# Nanobody variants against a bacterial AIG2-like protein

The target is a bacterial gamma-glutamylcyclotransferase AIG2-like domain-containing protein.

Target sequence: MLHFAYGSNLKIEFLKTILPNAKYVMKACIPNSEIQYSFWSKTQQAGISNIMHVPGKMVHGALFETTEEEMIALDTMEGIYVGDYSRKTFLALGEDGKWYPSELYQVIDPQGPFKPSESYVKGMLEGAKELELDADYIKVIEKMYADSKVV

Starting nanobody, numbered sequentially along the chain: DVQLVESGGGLVQPGGSLRLSCAASGFTVSLYIMGWFRQAPGKEREFIGAIIWLFGNTYYADSEQGRFTISRDNSKNTLYLQMNSLRPEDTAVYYCAKLDPPGYPGDFEKNVDYWGQGTLVTVSS

Computed backbone of the complex, before any changes:
């Protein structure tokens, strides 16, 4: 099965903590979508990323091949059983021009928007650069990072 | 009321073994990730490892690989830390923790919702 990473899971080091056997497949995007920080983490006192439907926008990320068993572990990390996120199947447009059914996590009850922590967005930016995502999209994440530093 | 009560700490000789326990109450433990942390004198608290309670999957800090084992007993809602081949550098207060999802695997400490009171482990001859 394929997992589409768009948030903290873009950093391969973090992804492999939960999914040790995940394999990078390719870059991909979800059309008509935008990153918004619409989940409030009480423990981190900050916003956590979500993918929101926004016509004309595009979320870039990456596809990883993994197993259902490993994804079930990620479900707990994403708070599925306590109602924070839900696992969804979206069609991701791969960099090869083909559509792939892929699993991603979406906030069940989006609120905010909230300000993310500097360290959270730094992790996203590092992951995006490591995966060599679209250069214009990396600039979008760089702006998110700059904005996260504003008190 | 969430409660995490550690026990099993004490004085142990280098090369010895010790098993710590953490009795959890006041929440449905199977919905969460539980963790072990420690804080040596004059140092920052550090992550030892975590367990996804429902499935039993364990994750360990790179520095702790091979000597420490995390397990749990579903019937007693109790988390365990088995520590083997103990060294003086393992002297610390050991904390049980309940993690709140969604998790951030790059910094497990920032996911902690509740800390136990801690149990002191002293490794000395």
């Amino acid at each position: 099965m394929l997992h589409f990473a768009y948030g903290s899971n873009l950093k391969i080091e973090f992804l492999k903590t939960i999914l040790p056997n995940a394999k990078y497949v390719m870059k991909a995007c979800i059309p008509n979508s935008e990153i918004q920080y619409s989940f409030w983490s009480k423990t981190q006192q900050a916003g956590i990323s979500n993918i929101m439907h926004v016509p004309g926008k595009m979320v870039h990320g990456a596809l990883f091949e993994t197993t259902e068993e490993e994804m079930i572990a990620l479900d707990t990390m994403e708070g599925i059983y306590v109602g924070d996120y839900s696992r969804k199947t979206f069609l991701a447009l791969g960099e090869d021009g083909k559509w792939y059914p892929s699993e991603l996590y979406q906030v069940i009850d989006p609120q905010g928007p909230f300000k993310p922590s500097e360290s959270y967005v730094k992790g996203m930016l590092e992951g995006a650069k490591e995966l060599e995502l679209d250069a214009d999209y990396i600039k979008v994440i760089e702006k998110m990072y700059a904005d996260s530093k504003v008190v | 009321d969430v409660q995490l009560v550690e026990s099993g700490g004490g004085l142990v000789q280098p090369g010895g073994s010790l098993r710590l326990s953490c009795a959890a109450s006041g929440f449905t433990v199977s919905l969460y990730i539980m963790g072990w942390f420690r804080q040596a004198p004059g140092k920052e608290r550090e992550f030892i490892g975590a367990i996804i309670w429902l499935f039993g999957n364990t994750y360990y800090a790179d520095s702790e690989q091979g000597r420490f084992t995390i397990s749990r007993d579903n019937s007693k809602n109790t988390l365990y830390l088995q520590m083997n081949s103990l060294r003086p550098e393992d002297t610390a207060v050991y904390y049980c923790a309940k993690l709140d999802p969604p998790g951030y695997p790059g910094d497990f400490e920032k996911n902690v919702d509740y800390w136990g009171q801690g149990t002191l482990v002293t490794v000395s001859s």

All structures and binding effects described here are computed predictions, not laboratory measurements.

Mutant 1. The edit is proline 102 to glycine in the binder's CDR3, where the proline rests against target Phe39, Glu78, Asp84 and Tyr85. On this prediction, glycine would make binding weaker, so the starting design remains the incumbent, the best so far. No reliable bound structure emerges. Glycine removes the packing ring and frees the backbone, and either effect could be responsible.

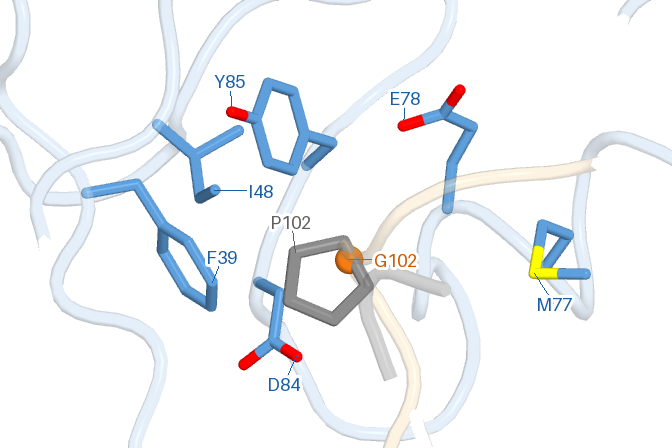
Proline 102 to glycine, with the old side chain gray, the new residue orange, and target residues including Phe39, Glu78 and Tyr85 blue. Dashes in these pictures mark polar contacts in a single prediction; the text follows the consensus of the predictions, so the two can differ.

Mutant 2. In CDR1, isoleucine 33 to proline replaces a side chain that touches Thr76 and Met77 on a target helix. For this edit, predicted binding is far lower, and the incumbent stays. The model cannot place the mutant with confidence. Proline lacks a backbone NH and may distort the nanobody locally, besides giving up the isoleucine's packing.

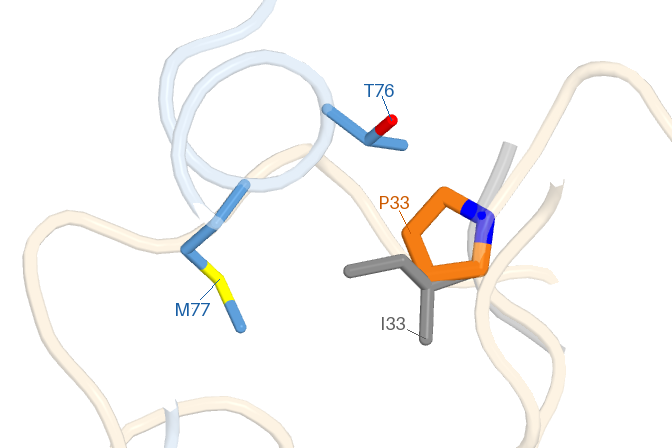
Isoleucine 33 to proline, laid onto the incumbent's pose beside target Thr76 and Met77.

Mutant 3. Leucine 31 to threonine in CDR1 comes with glycine 103 to arginine in CDR3. The leucine leans on target Val82, while the glycine only grazes target Met77. Through these edits, predicted affinity falls steeply, and neither is kept. There is no dependable structure to inspect, and this pair alone cannot tell us which edit does the damage.

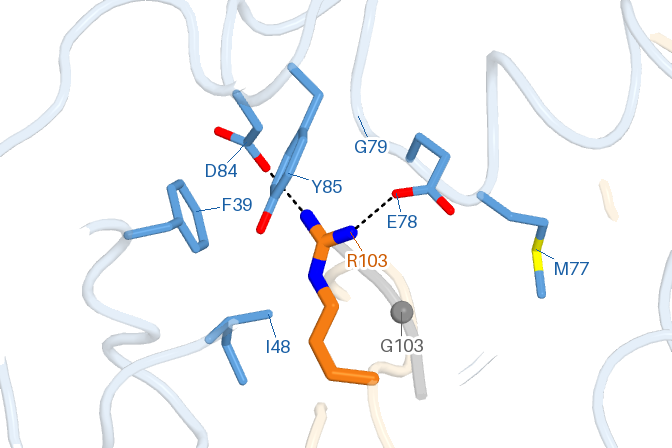
Glycine 103 to arginine, one of the paired edits, near target Phe39, Met77, Glu78 and Tyr85.

Mutant 4. Now glycine 103 to arginine is made alone, at the same light contact with target Met77. On this prediction, arginine would make binding much weaker, and it is dropped. The bound arrangement is again uncertain, but this edit is enough for a large loss without the threonine. A long, charged side chain may be hard to accommodate here.

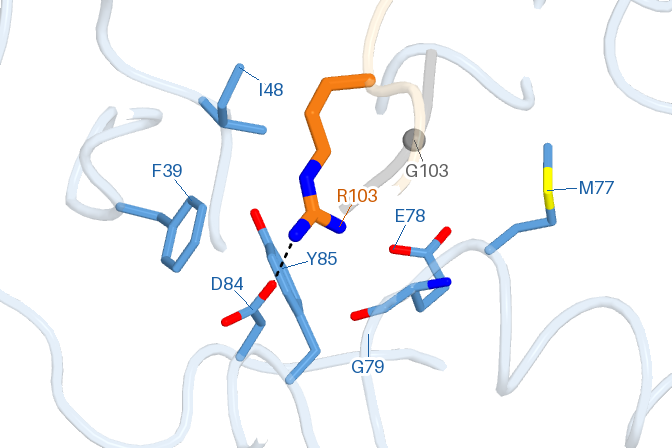
Glycine 103 to arginine, with target residues including Ile48, Met77, Glu78 and Asp84.

Mutant 5. Phenylalanine 55 to leucine in CDR2 is paired with tyrosine 104 to phenylalanine in CDR3. The old Phe55 touches target Ile72, and the old Tyr104 lies against target Phe14 and Tyr120. For the pair, predicted binding is higher, and both edits enter the incumbent. Binder Leu55 reaches target Ile72 and Ala73. Binder Phe104 meets target Phe14, Thr17 and Met77, and its backbone hydrogen-bonds to target Ser8. Binder Leu54 also gains contact with target Tyr81. Less bulk at 55 or losing the hydroxyl at 104 could improve the fit, but neither edit is isolated.

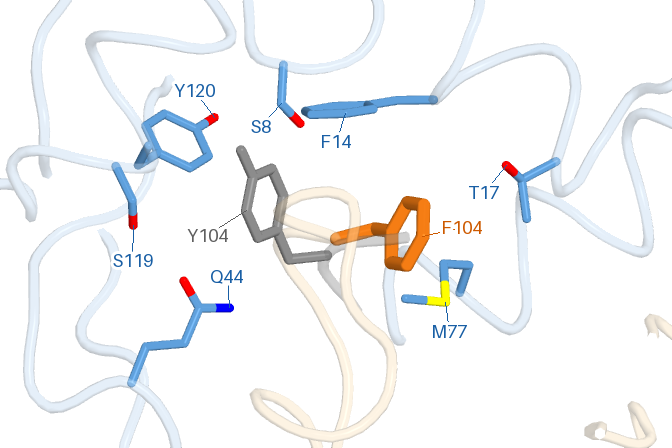
Tyrosine 104 to phenylalanine among target Ser8, Phe14, Thr17, Met77 and Tyr120.

Mutant 6. CDR3 receives glycine 106 to tyrosine and aspartate 113 to phenylalanine. The glycine brushes target Phe14, while the aspartate touches target Thr43 and forms a salt bridge with target Lys42. With these edits, modelled affinity falls, and both are discarded. The new tyrosine packs against target Lys11 and Phe14, and the phenylalanine keeps only the Thr43 contact. Losing the salt bridge may outweigh the added packing, though either edit could be at fault.

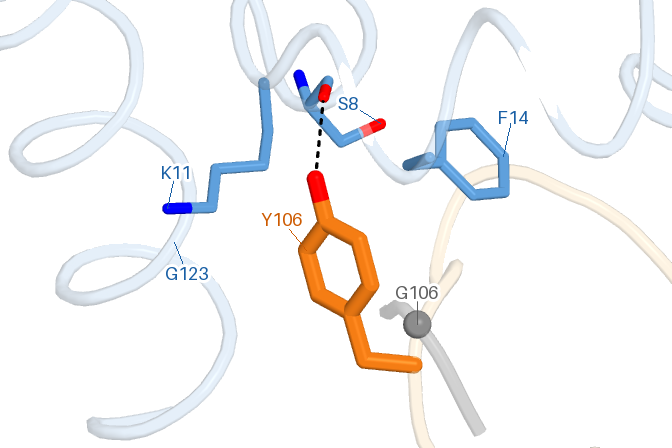
Glycine 106 to tyrosine beside target Ser8, Lys11, Phe14 and Gly123.

Mutant 7. Glycine 103 to leucine accompanies asparagine 111 to alanine, also in CDR3. The glycine's backbone now hydrogen-bonds to target Gln44, and the asparagine skims target Thr43, Gln44 and Met77. On this prediction, the pair would leave binding about the same, so the incumbent stands. The leucine packs against target Met77 and shares a backbone hydrogen bond with it, while the alanine hardly engages. Nearby contacts are both gained and lost, and may cancel out. Position 103 seems able to hold a nonpolar side chain.

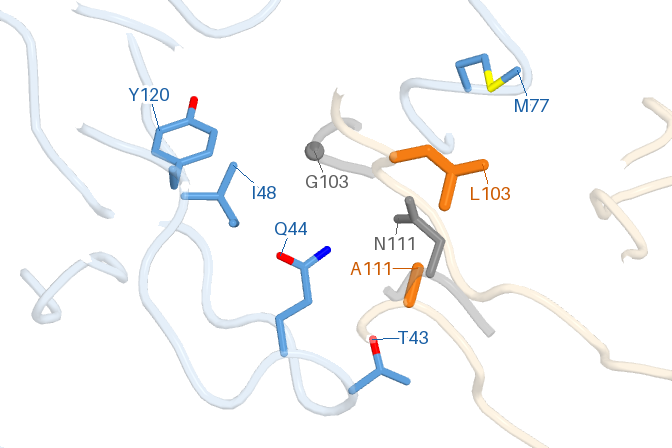
Glycine 103 to leucine and asparagine 111 to alanine, near target Thr43, Gln44 and Met77.

Mutant 8. Phenylalanine 108 to leucine alters a CDR3 residue lying on target Thr17 and Ile18. For this edit, predicted binding is roughly steady, and the phenylalanine is retained. The leucine loses those contacts and scarcely reaches target Met77. Elsewhere, binder Pro102 picks up target Ile48 and binder Phe104 packs against target Ser8, so small loop adjustments may compensate.

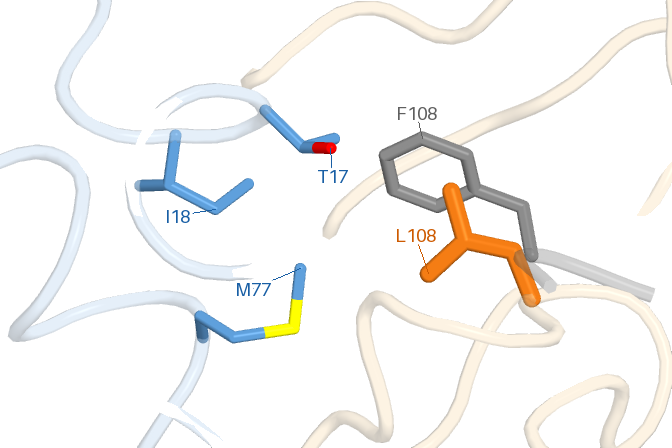
Phenylalanine 108 to leucine with target Thr17, Ile18 and Met77.

Mutant 9. Leucine 55 to valine changes the CDR2 residue resting on the target helix at Ile72 and Ala73. Through this edit, predicted affinity rises, and valine joins the incumbent. It touches the same partners, so a shorter, beta-branched side chain may simply sit more comfortably there. CDR3 contacts shift too: binder Gly103 trades its hydrogen bond with target Gln44 for one with the Met77 backbone, and binder Phe104 reaches target Tyr120. The contacts do not single out a cause.

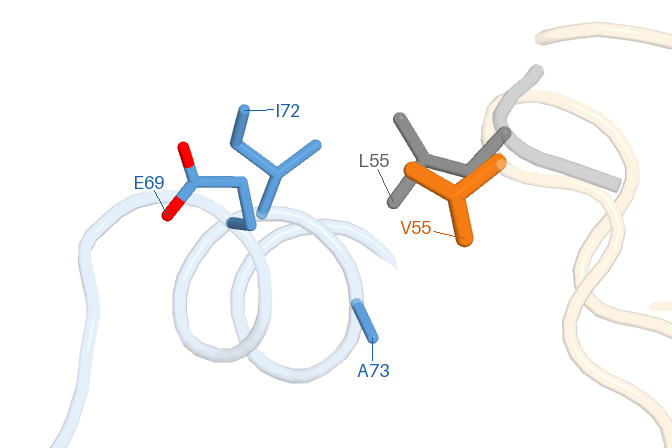
Leucine 55 to valine beside target Glu69, Ile72 and Ala73.

Mutant 10. The edit is glycine 103 to tyrosine, where the binder's backbone hydrogen-bonds to that of target Met77. On this prediction, tyrosine would make little difference to binding, and glycine stays. The bond survives, and the ring settles against target Thr76 and Met77, while binder Pro102 loses contact with target Glu78. Since a large ring is tolerated, arginine's trouble is probably more than size.

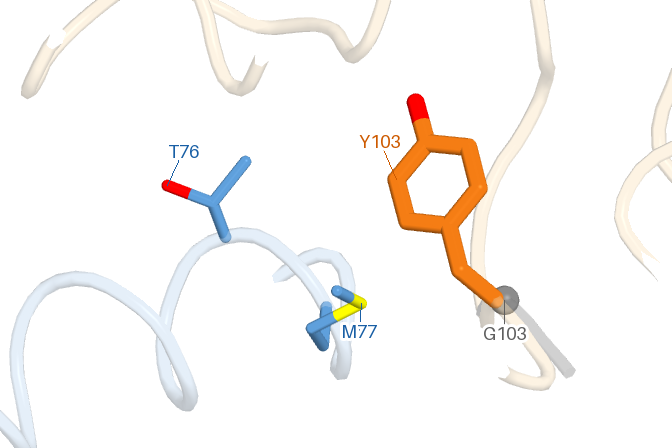
Glycine 103 to tyrosine next to target Thr76 and Met77.

Mutant 11. Isoleucine 33 to asparagine in CDR1 is combined with proline 105 to glutamate in CDR3. Both old residues press on target Met77. For these edits, predicted binding is far lower, and neither is carried forward. No trustworthy complex results. Polar and charged groups are plausibly poor neighbours for a greasy methionine, but the loss cannot be divided between the edits.

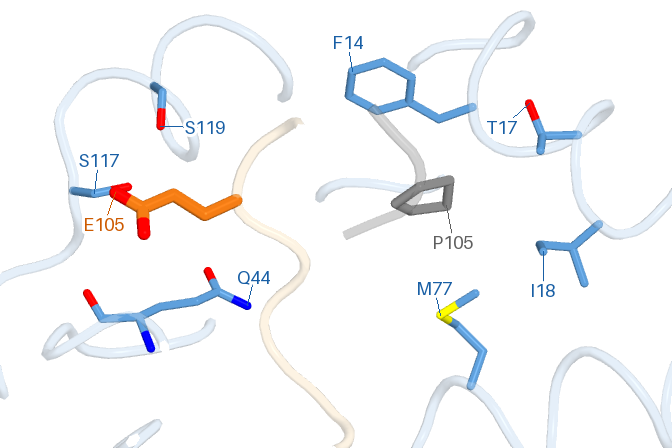
Proline 105 to glutamate, laid onto the incumbent's pose near target Phe14, Gln44 and Met77.

Mutant 12. Next comes proline 102 to glutamine. The proline nestles among target Phe39, Ile48, Glu78 and Tyr85, and its backbone hydrogen-bonds to target Gln44. With glutamine, computed affinity falls sharply, so proline stays. The new residue makes a backbone hydrogen bond with target Met77 but retains none of the packing. Its flexible, polar side chain probably fills this partly aromatic pocket poorly.

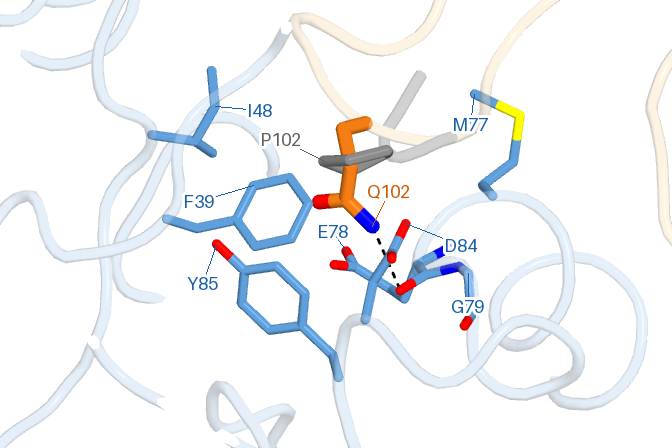
Proline 102 to glutamine among target Phe39, Ile48, Met77, Glu78 and Tyr85.

Mutant 13. Proline 102 to leucine puts a nonpolar residue in place of the same ring, with its pocket contacts and its bond to target Gln44. On this prediction, leucine would make binding much weaker, and it is rejected. It still touches target Phe39, Glu78 and Tyr85, but its backbone bonds to target Met77, and binder Gly103 loses that bond. Hydrophobicity appears insufficient, which suggests that proline's shape and backbone constraint matter.

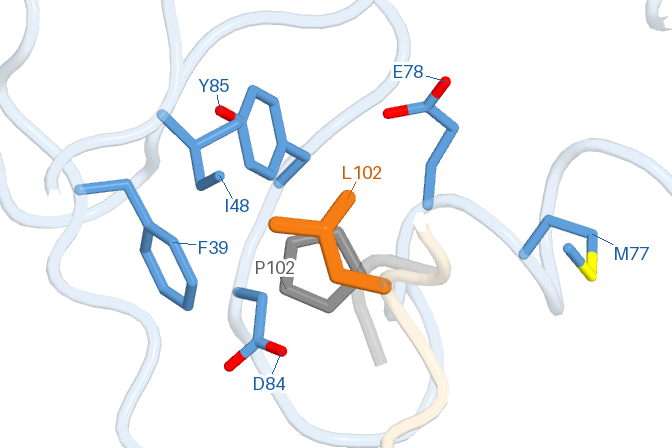
Proline 102 to leucine with target Phe39, Met77, Glu78 and Tyr85.

Mutant 14. Glycine 103 to glutamate revisits the binder residue whose backbone pairs with target Met77. For glutamate, expected binding is far lower, and the incumbent is unchanged. The model finds no convincing placement. Both charges have now fared badly where leucine and tyrosine are tolerated, so the likely cost is stripping water from a charged group at the interface.

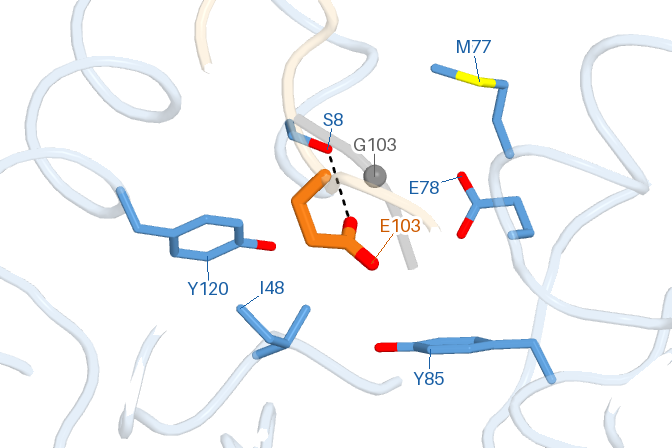
Glycine 103 to glutamate near target Ser8, Ile48, Met77, Glu78 and Tyr120.

Mutant 15. In CDR2, leucine 54 to phenylalanine replaces a side chain touching target Tyr81. Through this edit, predicted affinity falls, and leucine is kept. The ring contacts target Ile72 instead, and binder Gly103 loses its bond to target Met77. The larger, flatter side chain may not fit where leucine sits, nudging the rest of the interface.

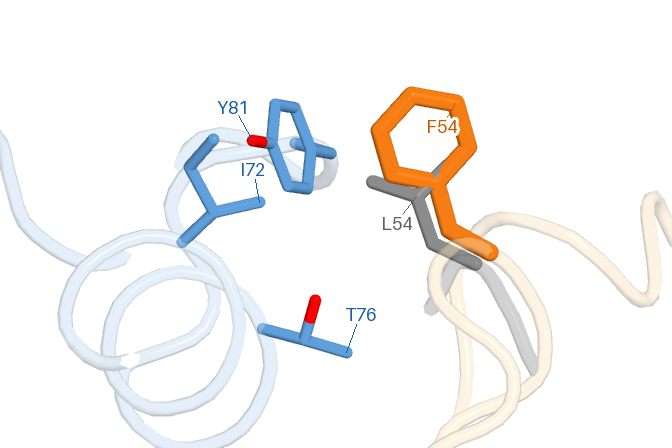
Leucine 54 to phenylalanine with target Ile72, Thr76 and Tyr81.

Mutant 16. Tyrosine 59 to leucine changes a CDR2 residue that lies against target Thr17 and Ile18. On this prediction, leucine would make binding stronger, and the mutant becomes the incumbent. The leucine itself only grazes those residues. However, binder Asn57 gains a hydrogen bond to the backbone of target Ile18, and binder Ile33 and Ile52 gain contacts with target Thr76 and Met77, respectively. Some other contacts lapse, but removing the ring may let these neighbours seat better.

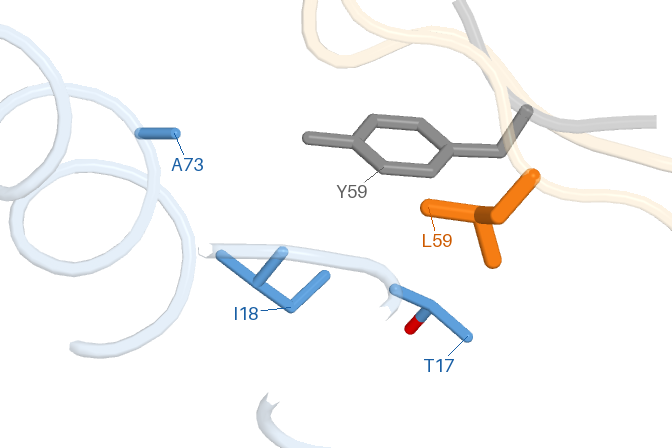
Tyrosine 59 to leucine beside target Thr17, Ile18 and Ala73.

Mutant 17. The edit is proline 102 to lysine. In this incumbent, the proline touches target Phe39, Glu78, Asp84 and Tyr85 and hydrogen-bonds through its backbone to target Gln44. For lysine, predicted binding is far lower, and proline remains. The lysine packs in the pocket and forms a salt bridge with target Glu78, while binder Asp113 loses its bridge to target Lys42. The new charge pair probably cannot repay the loss of proline's rigidity and fit.

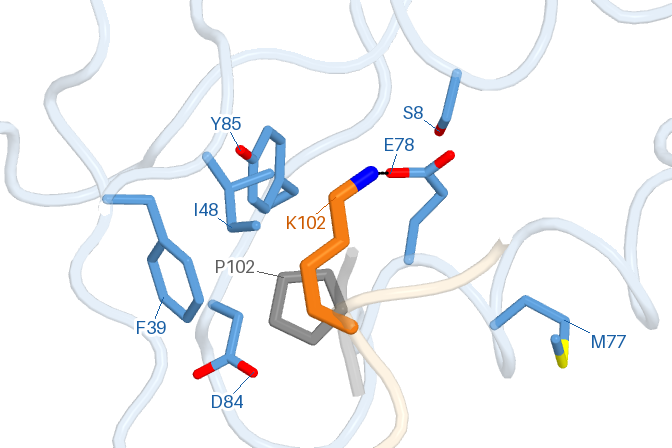
Proline 102 to lysine among target Phe39, Ile48, Glu78 and Tyr85.

The best design overall is mutant 16. Relative to the start, it carries phenylalanine 55 to valine, tyrosine 59 to leucine and tyrosine 104 to phenylalanine. Its predicted binding is far stronger, and its interface is modelled with confidence.

Final sequence: DVQLVESGGGLVQPGGSLRLSCAASGFTVSLYIMGWFRQAPGKEREFIGAIIWLVGNTLYADSEQGRFTISRDNSKNTLYLQMNSLRPEDTAVYYCAKLDPPGFPGDFEKNVDYWGQGTLVTVSS

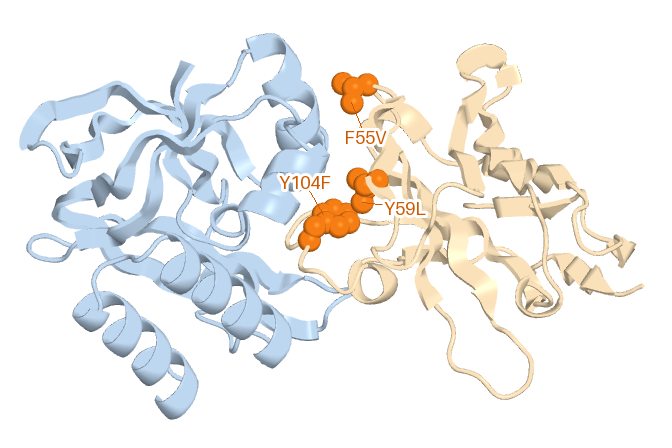
The whole final complex, with the target pale blue, the binder pale orange and the side chains that differ from the start as orange spheres.

The predictions favor a binder that sets Pro102 against target Phe39, Glu78 and Tyr85 and surrounds target Met77 with nonpolar side chains, here Ile33, Ile52, Pro101 and Phe104, although the edit at 104 is never tested alone. In CDR2 they favor modest aliphatic residues over aromatic ones: leucine at 54 by target Tyr81, valine at 55 by target Ile72 and Ala73, and leucine at 59. Polar contacts complete the modelled interface, from binder Asn57 to target Ile18, from the CDR3 backbone to target Thr43 and Gln44, and from binder Asp113 to target Lys42.

The predictions argue against replacing the binder's Pro102, putting either charge at 103 or placing proline at 33. Paired edits also suggest caution about adding polar groups beside target Met77 or giving up the salt bridge to target Lys42. Uncharged bulk at binder position 103 and leucine at 108 are tolerated, but bring no predicted gain.